# A nanobody against a tRNA-guanine(15) transglycosylase-like domain

The target is a tRNA-guanine(15) transglycosylase-like domain-containing protein.

Target sequence: MGVGSPEDIVEAVARGIDLFDCVLPTRMARNHAALTRKGRLNLRNARFAKDPRPIEGGCTCYTCMSFSRAYLRHLIVAQEILAATLLSIHNLHMLITLMMDLREAIATGTLDRFVEAFRMNYHKHRPKGI

Starting nanobody, numbered sequentially along its chain: QVQLQQSGGGLVQAGGSLRLSCAASGRTDSIYAMGWFRQAPGKEREFVGGILPGYGFITYADSVRGRFTISRDDAKATVYLQMNSLKPEDTAVYYCATSVKQFSLISQRRLDIWGQGTQVTVSS

Predicted complex (target, then binder):
């Protein structure tokens, strides 16, 4: 059974589930939500119509390096299949790098502080500052 | 792409305080992590503390925890290292470094961009 969301992964690791036993999510985002460390973005929303930023600051995935939120919204509104592909590339990359960041927090003895920071900063449906 | 400019070093007596600045310019929206490192003469560069802005996560090396504080001014794209209760052992060249990649904050091999360094000297 795969772990499908950032909050599920963080909470599983916080409960002491071995990160090596966590199945890397193979399921692409089904709701076309863009996953970020601060919460989920519904890129169809009109507030992104002229937003030149990538999905997530600091992300090095193909989608974030190549396309803005505004462009992705355009594809979504135009019902282009490319939108789903580009979102999936970002979401998978985000989840993989979250797992890598959790591994480092374990290795450096900072997991408790990392989980606390994540809980305070991540707002699933109402991300702030993005 | 991203460039880092450091300021704020100098000479101070033991027990004193200094604040270092690391101002980022360029594609600052691509910054994944920022860290502070130091290198004393004849020693290897060591991690001091760092921030993952996307998570709001700040961490410190044990040798400086409780004495040093990292803060951030998003409007200026600047990270600060407030160093209190300085000891002669804190004497080093301090570097800020940043990654535009999602990998390790602590591993220096994954930090792409380094500031020029600033000398901090703590006299006894």
């Amino acid at each position: 059974m795969g772990v499908g969301s950032p909050e599920d992964i963080v909470e599983a690791v916080a409960r002491g589930i071995d990160l090596f036993d966590c199945v890397l999510p193979t399921r692409m985002a089904r709701n076309h939500a863009a996953l970020t460390r601060k919460g989920r973005l519904n890129l169809r929303n009109a507030r992104f119509a002229k937003d030149p930023r990538p999905i997530e600051g600091g992300c090095t995935c193909y989608t974030c390096m190549s396309f803005s939120r505004a462009y992705l919204r355009h594809l979504i509104v135009a019902q282009e299949i490319l939108a789903a592909t580009l979102l999936s590339i970002h979401n998978l990359h985000m989840l993989i790098t979250l797992m890598m960041d959790l591994r480092e927090a374990i290795a450096t003895g900072t997991l408790d502080r990392f989980v606390e920071a994540f809980r305070m900063n991540y707002h699933k449906h109402r991300p702030k500052g993005i | 792409q991203v460039q880092l400019q450091q300021s704020g070093g100098g000479l101070v007596q033991a027990g004193g305080s200094l604040r270092l600045s690391c101002a980022a310019s360029g594609r600052t929206d691509s910054i994944y992590a920022m860290g502070w490192f130091r290198q004393a003469p004849g020693k290897e560069r060591e991690f001091v503390g760092g921030i993952l802005p996307g998570y709001g996560f700040i961490t410190y090396a044990d040798s400086v925890r409780g004495r040093f504080t990292i803060s951030r001014d998003d409007a200026k794209a600047t990270v600060y290292l407030q160093m209190n209760s300085l000891k002669p052992e804190d004497t080093a060249v301090y570097y800020c470094a940043t990654s535009v990649k999602q990998f390790s904050l602590i591993s220096q091999r994954r930090l792409d961009i380094w500031g020029q360094g600033t000398q901090v000297t703590v006299s006894s």

Every structure and every verdict on binding here is a prediction from a modeled interface, computed rather than measured.

## CDR1, CDR2 and their neighbors

What happens with S30R, which puts a long, positively charged side chain into the binder's CDR1? The variant ranks higher than the start. Serine only grazes target G58, whereas arginine lies against target M65, so its extra reach probably supplies the gain. S30R is carried forward in the best design so far.

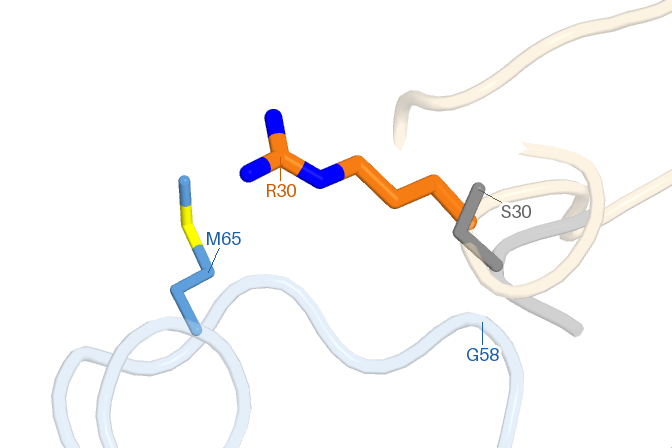
S30R near target G58 and M65, with the old side chain gray, the new one orange and target residues blue. Only one of the repeated predictions is pictured each time, with dashes for its possible hydrogen bonds; the discussion ignores those that don't recur across predictions.

Does another long, positive side chain suit CDR2, in the form of G56K? This variant is expected to be a far weaker binder. The glycine brushes target A117 and N121, and with lysine the nanobody cannot be placed reliably. There may be too little room, or the loop may need a backbone shape that glycine adopts easily.

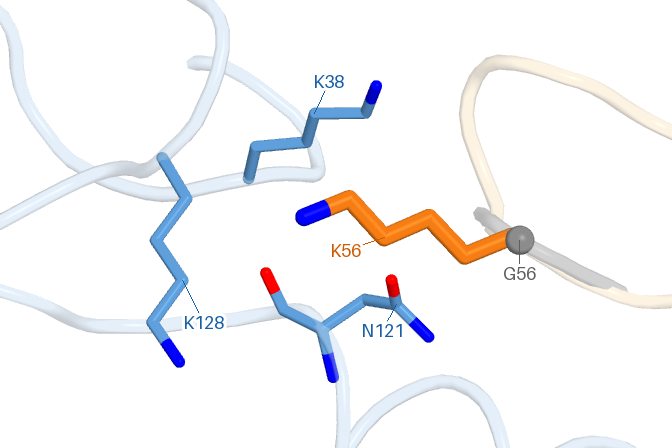
G56K laid onto the earlier pose, near target K38, N121 and K128.

How do L52D and Y55W in CDR2 fare together with Q102N and S104I in CDR3? They rank far lower, and no dependable complex emerges. In the best design so far, binder Y55 hydrogen-bonds to target R37 and D101 while nestling against L98, F114 and F118, and binder Q102 bonds to target H93 and the T60 backbone. Tryptophan is bulkier and lacks the hydroxyl, while asparagine has less reach than glutamine. Either could matter, but the four edits cannot be separated.

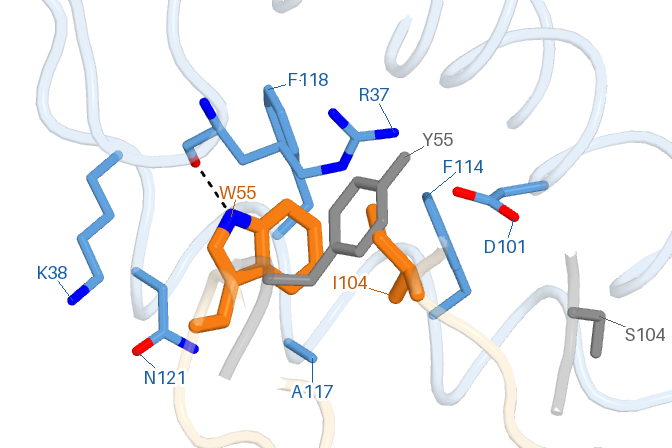
Y55W and S104I, with target residues including R37, D101, F114 and F118.

What if the reversal R30S comes with Y55F in CDR2 and I106Q and S107A in CDR3? Predicted binding is much weaker, with no trustworthy pose. Binder I106 and S107 have no lasting contacts to lose. Suspicion therefore falls on removing the arginine that meets target M65 and the tyrosine hydroxyl near target R37 and D101, though neither is isolated here.

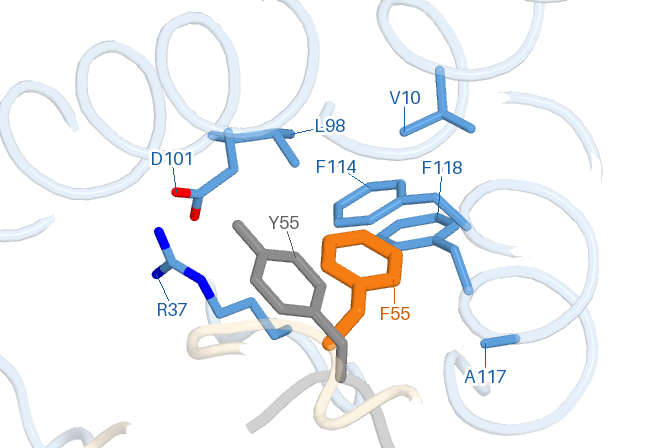
Y55F laid onto the earlier pose, among target R37, L98, D101, F114 and F118.

## CDR3 and the helix around target D101

What does one added methyl group do, as S104T in CDR3? The variant ranks far lower, and its placement becomes uncertain. Binder S104 hydrogen-bonds to target E104 in the starting design but has no stable partner in the best design so far, so the contacts do not explain the drop. Threonine's branching may disturb the shape of the loop.

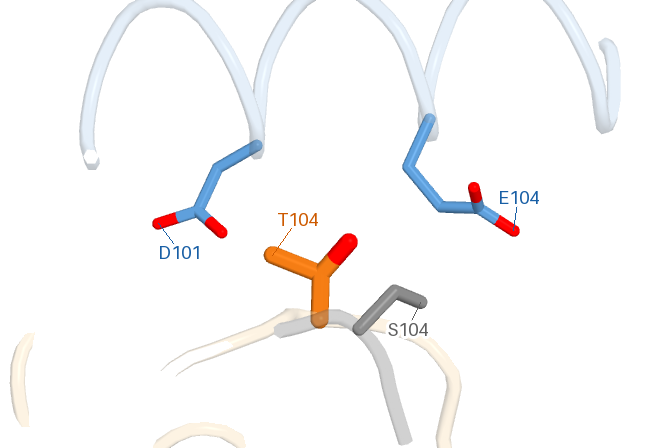
S104T beside target D101 and E104.

How about Q102R with I106F, both in CDR3? The ranking is essentially unchanged, and the pair is not adopted. Binder Q102 gives up hydrogen bonds to target H93 and the T60 backbone, while arginine forms a salt bridge with target D101 and bonds to the M100 backbone. Binder F106 reaches target T108 and binder S104 regains target E104, but binder F103 leaves target M100. Gains and losses appear to cancel.

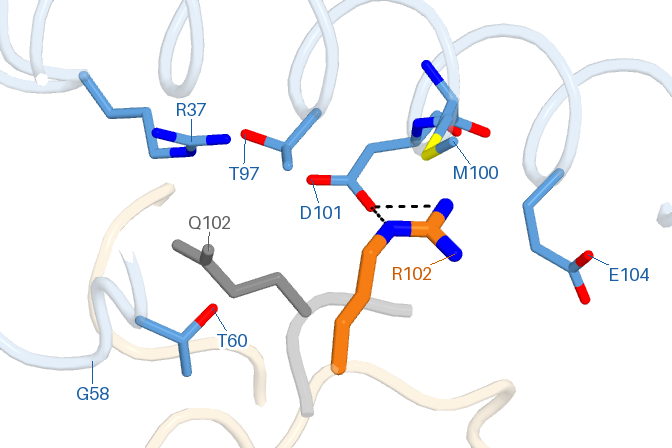
Q102R with target T60, T97, M100, D101 and E104.

What comes of redistributing the aromatic rings in CDR2 and CDR3 through Y55W, F57V, F103L and I106Y? The result is expected to be a much weaker binder and has no convincing pose. Besides altering the well-connected Y55, it shrinks binder F57, which covers target R113, F114 and A117, and binder F103, which rests on target M100. Crowding at one site and lost packing at others are both plausible.

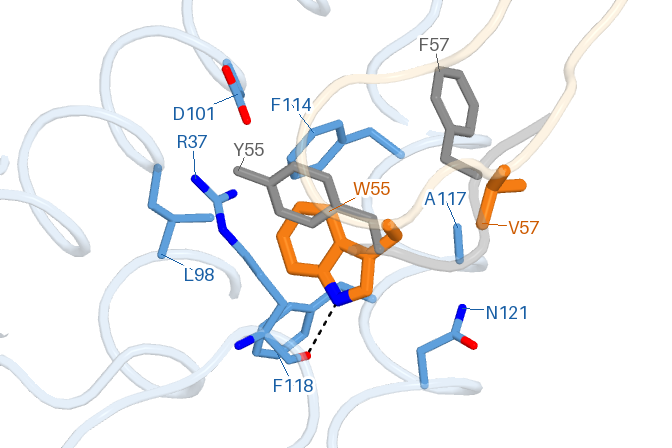
Y55W and F57V, with target residues including R37, D101, F114 and A117.

Suppose Q102R and I106F return, joined by D29E in CDR1 and G54A in CDR2? This variant ranks higher, and all four edits are kept. Binder E29 retains the backbone hydrogen bond to target G58 and extends to target P54. Binder A54 presses against target R37, which glycine only skimmed, and the backbone of binder P53 gains a bond to target K38. Binder R102 pairs with the negative charge of target D101, while F106 has no settled partner. Since the CDR3 pair alone made little difference, D29E, G54A or both probably tip the balance, perhaps in concert with that pair.

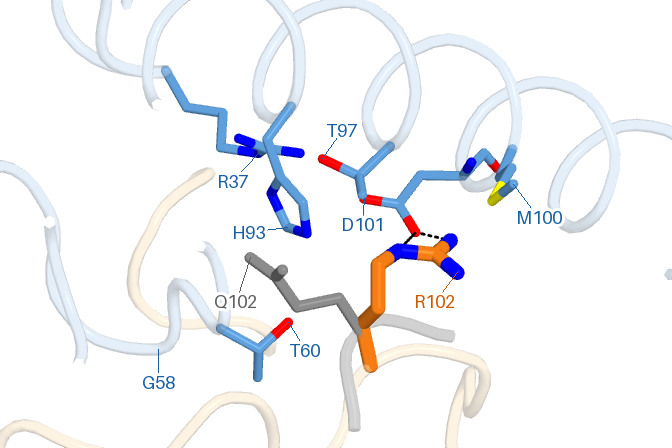
Q102R among target T60, H93, T97, M100 and D101.

Where does the design land if E29D, R30S and R102Q restore three starting residues and Y55F is added? It ranks far below the best design so far, and no reliable complex is found. The edits remove the side chains that reach target P54 and M65, the salt bridge to target D101, and the hydroxyl of binder Y55. Any of these losses could contribute.

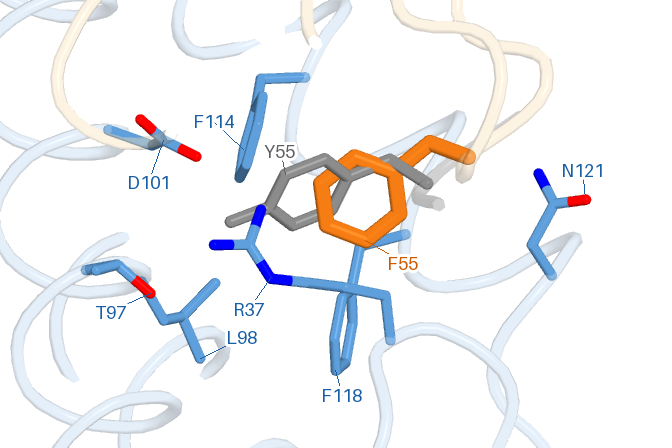
Y55F with target R37, L98, D101, F114 and F118.

Farther along CDR3, what do S107L and R110G do? They give what is expected to be a stronger binder, and both are carried forward. Neither original residue holds a steady contact. Leucine now lies against target E104, and binder F106 settles onto target E104 and A105. In exchange, binder L105 leaves E104, and binder R72 comes near the like charge of target K38. Better nonpolar packing along the helix is a likely explanation, since even glutamate offers a hydrocarbon stem. G110 stays unengaged but might help the loop bend.

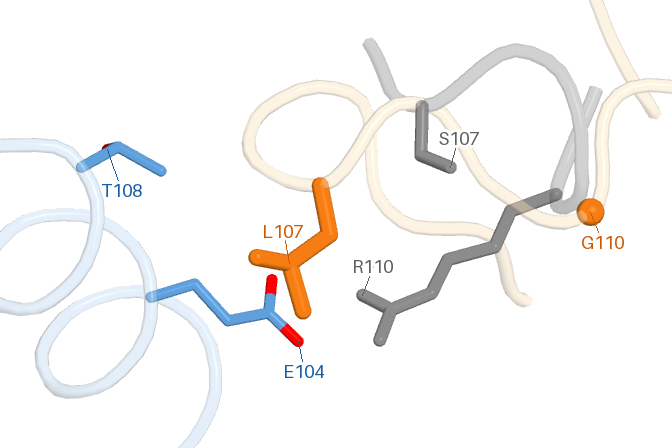
S107L and R110G near target E104 and T108, with the old binder laid onto the new pose.

## From the target's G58 loop across to E104

What follows when Y32D trades a CDR1 ring for a short acid? The variant ranks higher and becomes the best design so far. Tyrosine rests on target G58 and hydrogen-bonds to target D101, whereas aspartate merely grazes target G57 and G58, so the local contacts do not explain the gain. Elsewhere, binder R102 adds a salt bridge to target E104, the binder A54 backbone bonds to target N121, and binder R72 is no longer close to target K38. Removing the ring may let the nanobody seat itself better.

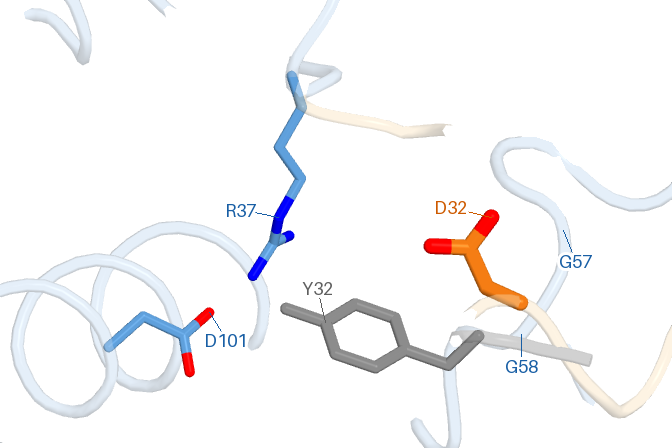
Y32D beside target R37, G57, G58 and D101.

How does the design respond to D32S, A54I, F57W and F106V, spread over all three CDRs? It ranks much lower and cannot be positioned with confidence. Binder F106 by now spans target D101, E104, A105 and F114, a surface valine could hardly cover. Isoleucine and tryptophan also add bulk where binder A54 meets target R37 and binder F57 meets target F114. The share of each edit is unknown.

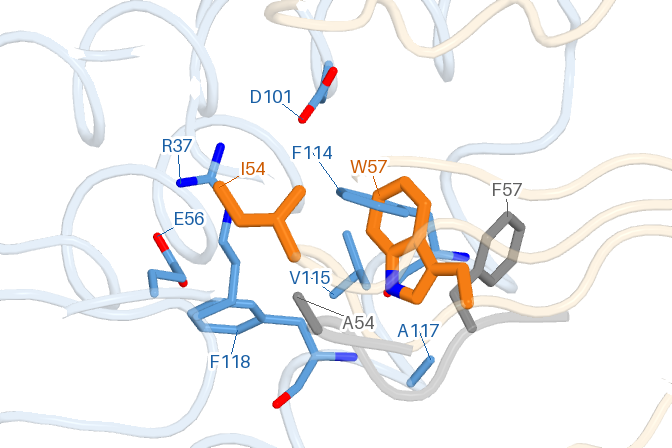
F57W and A54I laid onto the earlier pose, near target R37, F114, A117 and F118.

And if S104A takes just a hydroxyl out of CDR3? A far weaker binder is expected. Serine at this stage hydrogen-bonds to target E104, while alanine only brushes target D101. Binder R102 and L107 lose E104 as well, and binder E29 loses target P54. New contacts from binder F103 to target R37, E56 and G58 do not compensate. Taken with the threonine result, this suggests that serine's small size and hydroxyl together help organize the loop.

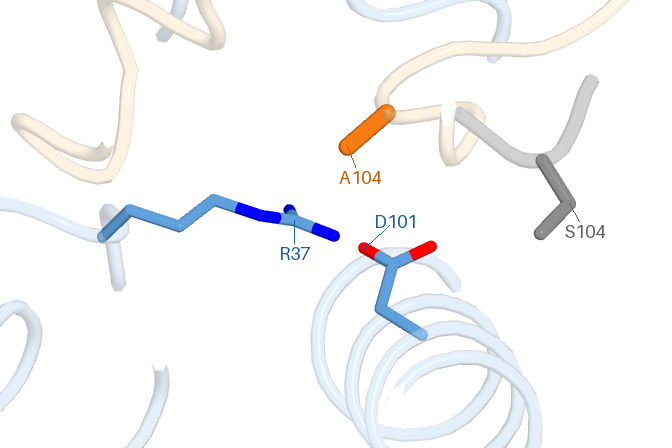
S104A near target R37 and D101, with the old binder laid onto the new pose.

What does the charge reversal E29R do in CDR1? The variant ranks far lower, leaving no credible pose. Glutamate lies against target P54 and makes a backbone hydrogen bond with target G58. Arginine could in principle keep that bond, so its size or charge is the likelier problem, perhaps through repulsion from nearby target R53.

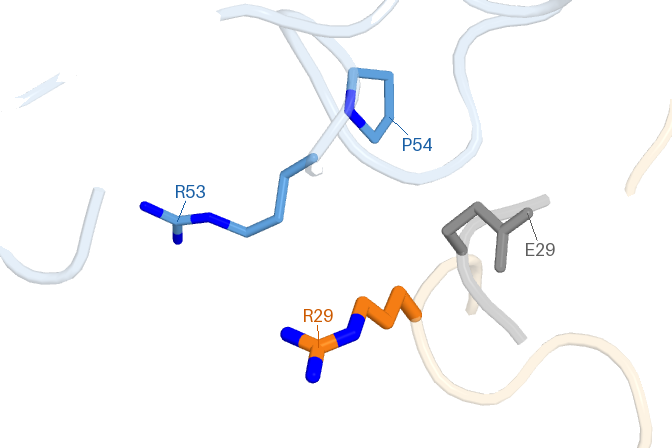
E29R laid onto the earlier pose, beside target R53 and P54.

## CDR2 and the surface around target R37 and F114

What is the combined effect of I31L in CDR1, F57L in CDR2, and F106V and L107E in CDR3? This variant ranks lower, and the nanobody shifts on the target. Binder L57 keeps target R113 and F114 but misses A117. Binder V106 moves to target A107 and T108, and binder E107 gives up leucine's packing on target E104, possibly because the two acids repel. Despite new contacts from binder L52, the backbone bonds to target G58 and K38 disappear. The smaller side chains may hold the original pose less well, though no edit is isolated.

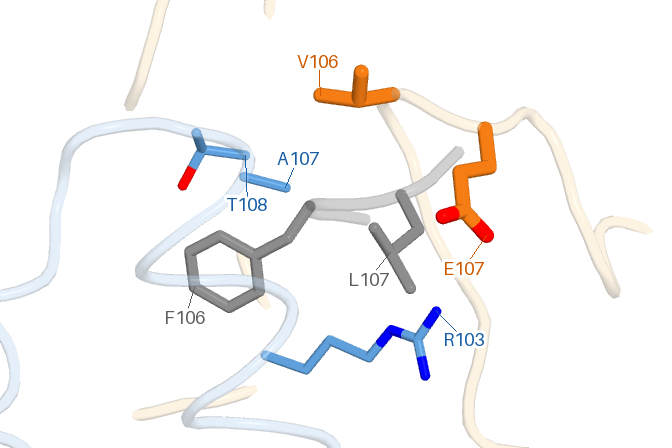
F106V and L107E near target R103, A107 and T108, with the old binder laid onto the new pose.

How does CDR2 take A54P together with T59N? Binding is predicted to be far weaker, and the complex is left uncertain. Binder A54 touches target R37 and bonds through its backbone to target N121, while binder T59 has no regular partner. Proline restricts the backbone and removes its amide hydrogen, making it the more obvious suspect, although T59N cannot be excluded.

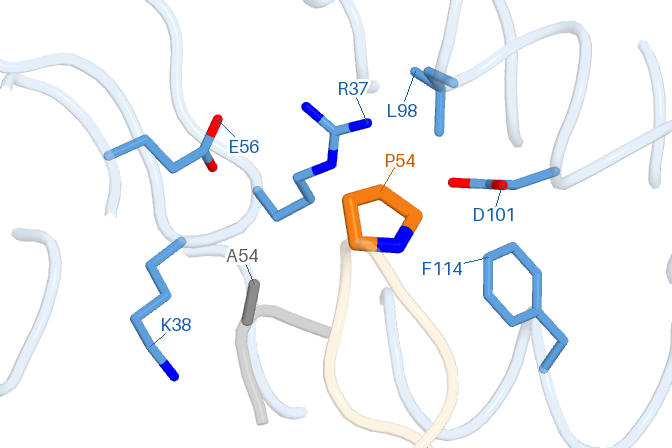
A54P laid onto the earlier pose, with target residues including R37, K38 and D101.

What about a large ring at the same position, with A54F alone? It ranks far lower. Phenylalanine finds plenty to touch, namely target D101, E104, A105 and F114, but in a displaced pose, on the patch that binder F106 otherwise covers. Binder E29 loses target P54 and G58, and binder P53 loses target K38. The space beside target R37 seems to suit a methyl group and little more.

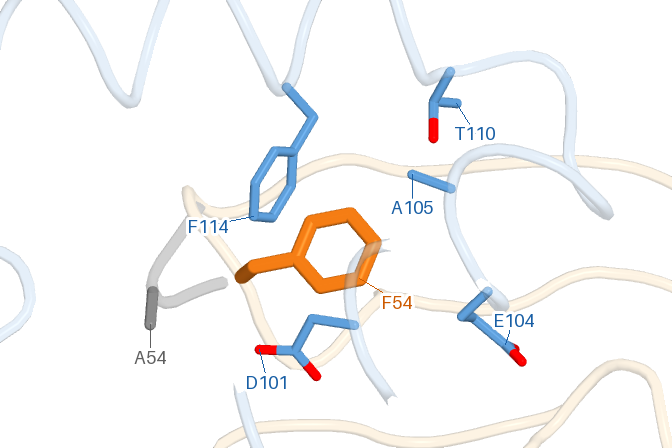
A54F with target D101, E104, A105 and F114, the old binder laid onto the new pose.

What does Y55F do to CDR2 with no other edit beside it? The variant is expected to be a much weaker binder, and no reliable pose remains. Phenylalanine retains a ring that could pack against target L98, F114 and F118, but its side chain cannot hydrogen-bond to target R37 or D101. Since only the hydroxyl is missing, those bonds appear central to the interface, which fits the poor showing of every variant that replaces Y55.

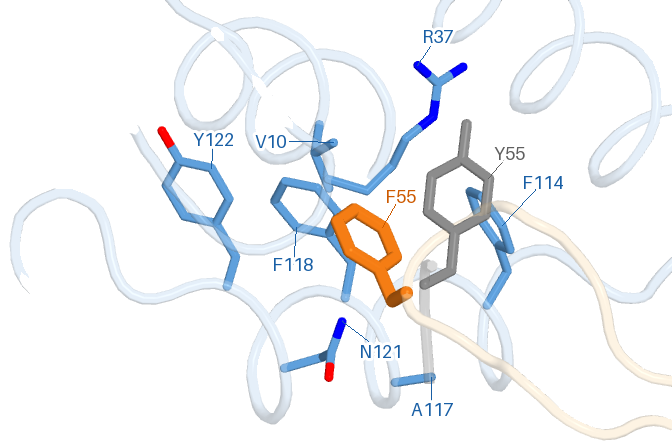
Y55F laid onto the earlier pose, near target R37, F114, F118 and N121.

## The whole interface

The best design overall is the one reached with Y32D. It carries D29E, S30R, Y32D, G54A, Q102R, I106F, S107L and R110G, ranks far higher than the start, and has a confidently modeled interface.

Its sequence is: QVQLQQSGGGLVQAGGSLRLSCAASGRTERIDAMGWFRQAPGKEREFVGGILPAYGFITYADSVRGRFTISRDDAKATVYLQMNSLKPEDTAVYYCATSVKRFSLFLQRGLDIWGQGTQVTVSS

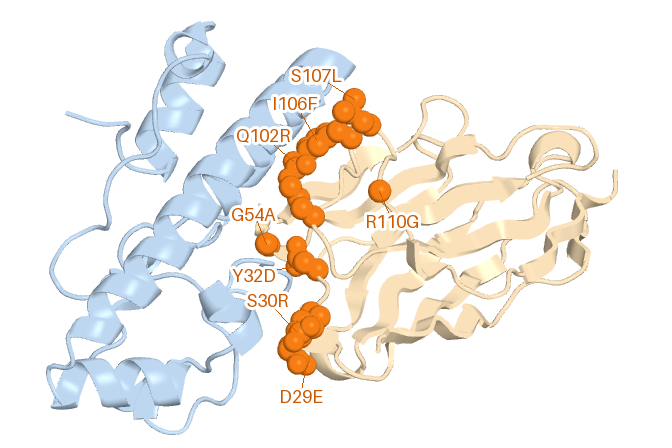
The final complex, with the target pale blue, the binder pale orange and side chains that differ from the start as orange spheres.

So what does this target want from a binder? In CDR2, the predictions favor tyrosine at 55, with its ring against target L98, F114 and F118 and its hydroxyl serving target R37 and D101. Around it they favor alanine at 54 and glycine at 56. Phenylalanine at 57 covers the adjoining helix, though it is never edited alone.

In CDR3, the favored design gathers around target D101 and E104. Binder R102 supplies positive charge, S104 a small hydrogen-bonding side chain, and F106 and L107 nonpolar packing. Of these, only serine's value is shown by single edits. In CDR1, the predictions favor glutamate at 29, aspartate over tyrosine at 32, and arginine at 30, which ends up hydrogen-bonded to the backbone of target M65.

They disfavor removing the hydroxyl at binder position 55, a bulky side chain at 54, lysine at 56, arginine at 29, and even modest departures from serine at 104. New packing also appears to be a poor trade when it pulls the nanobody away from its backbone hydrogen bonds to target G58 and K38.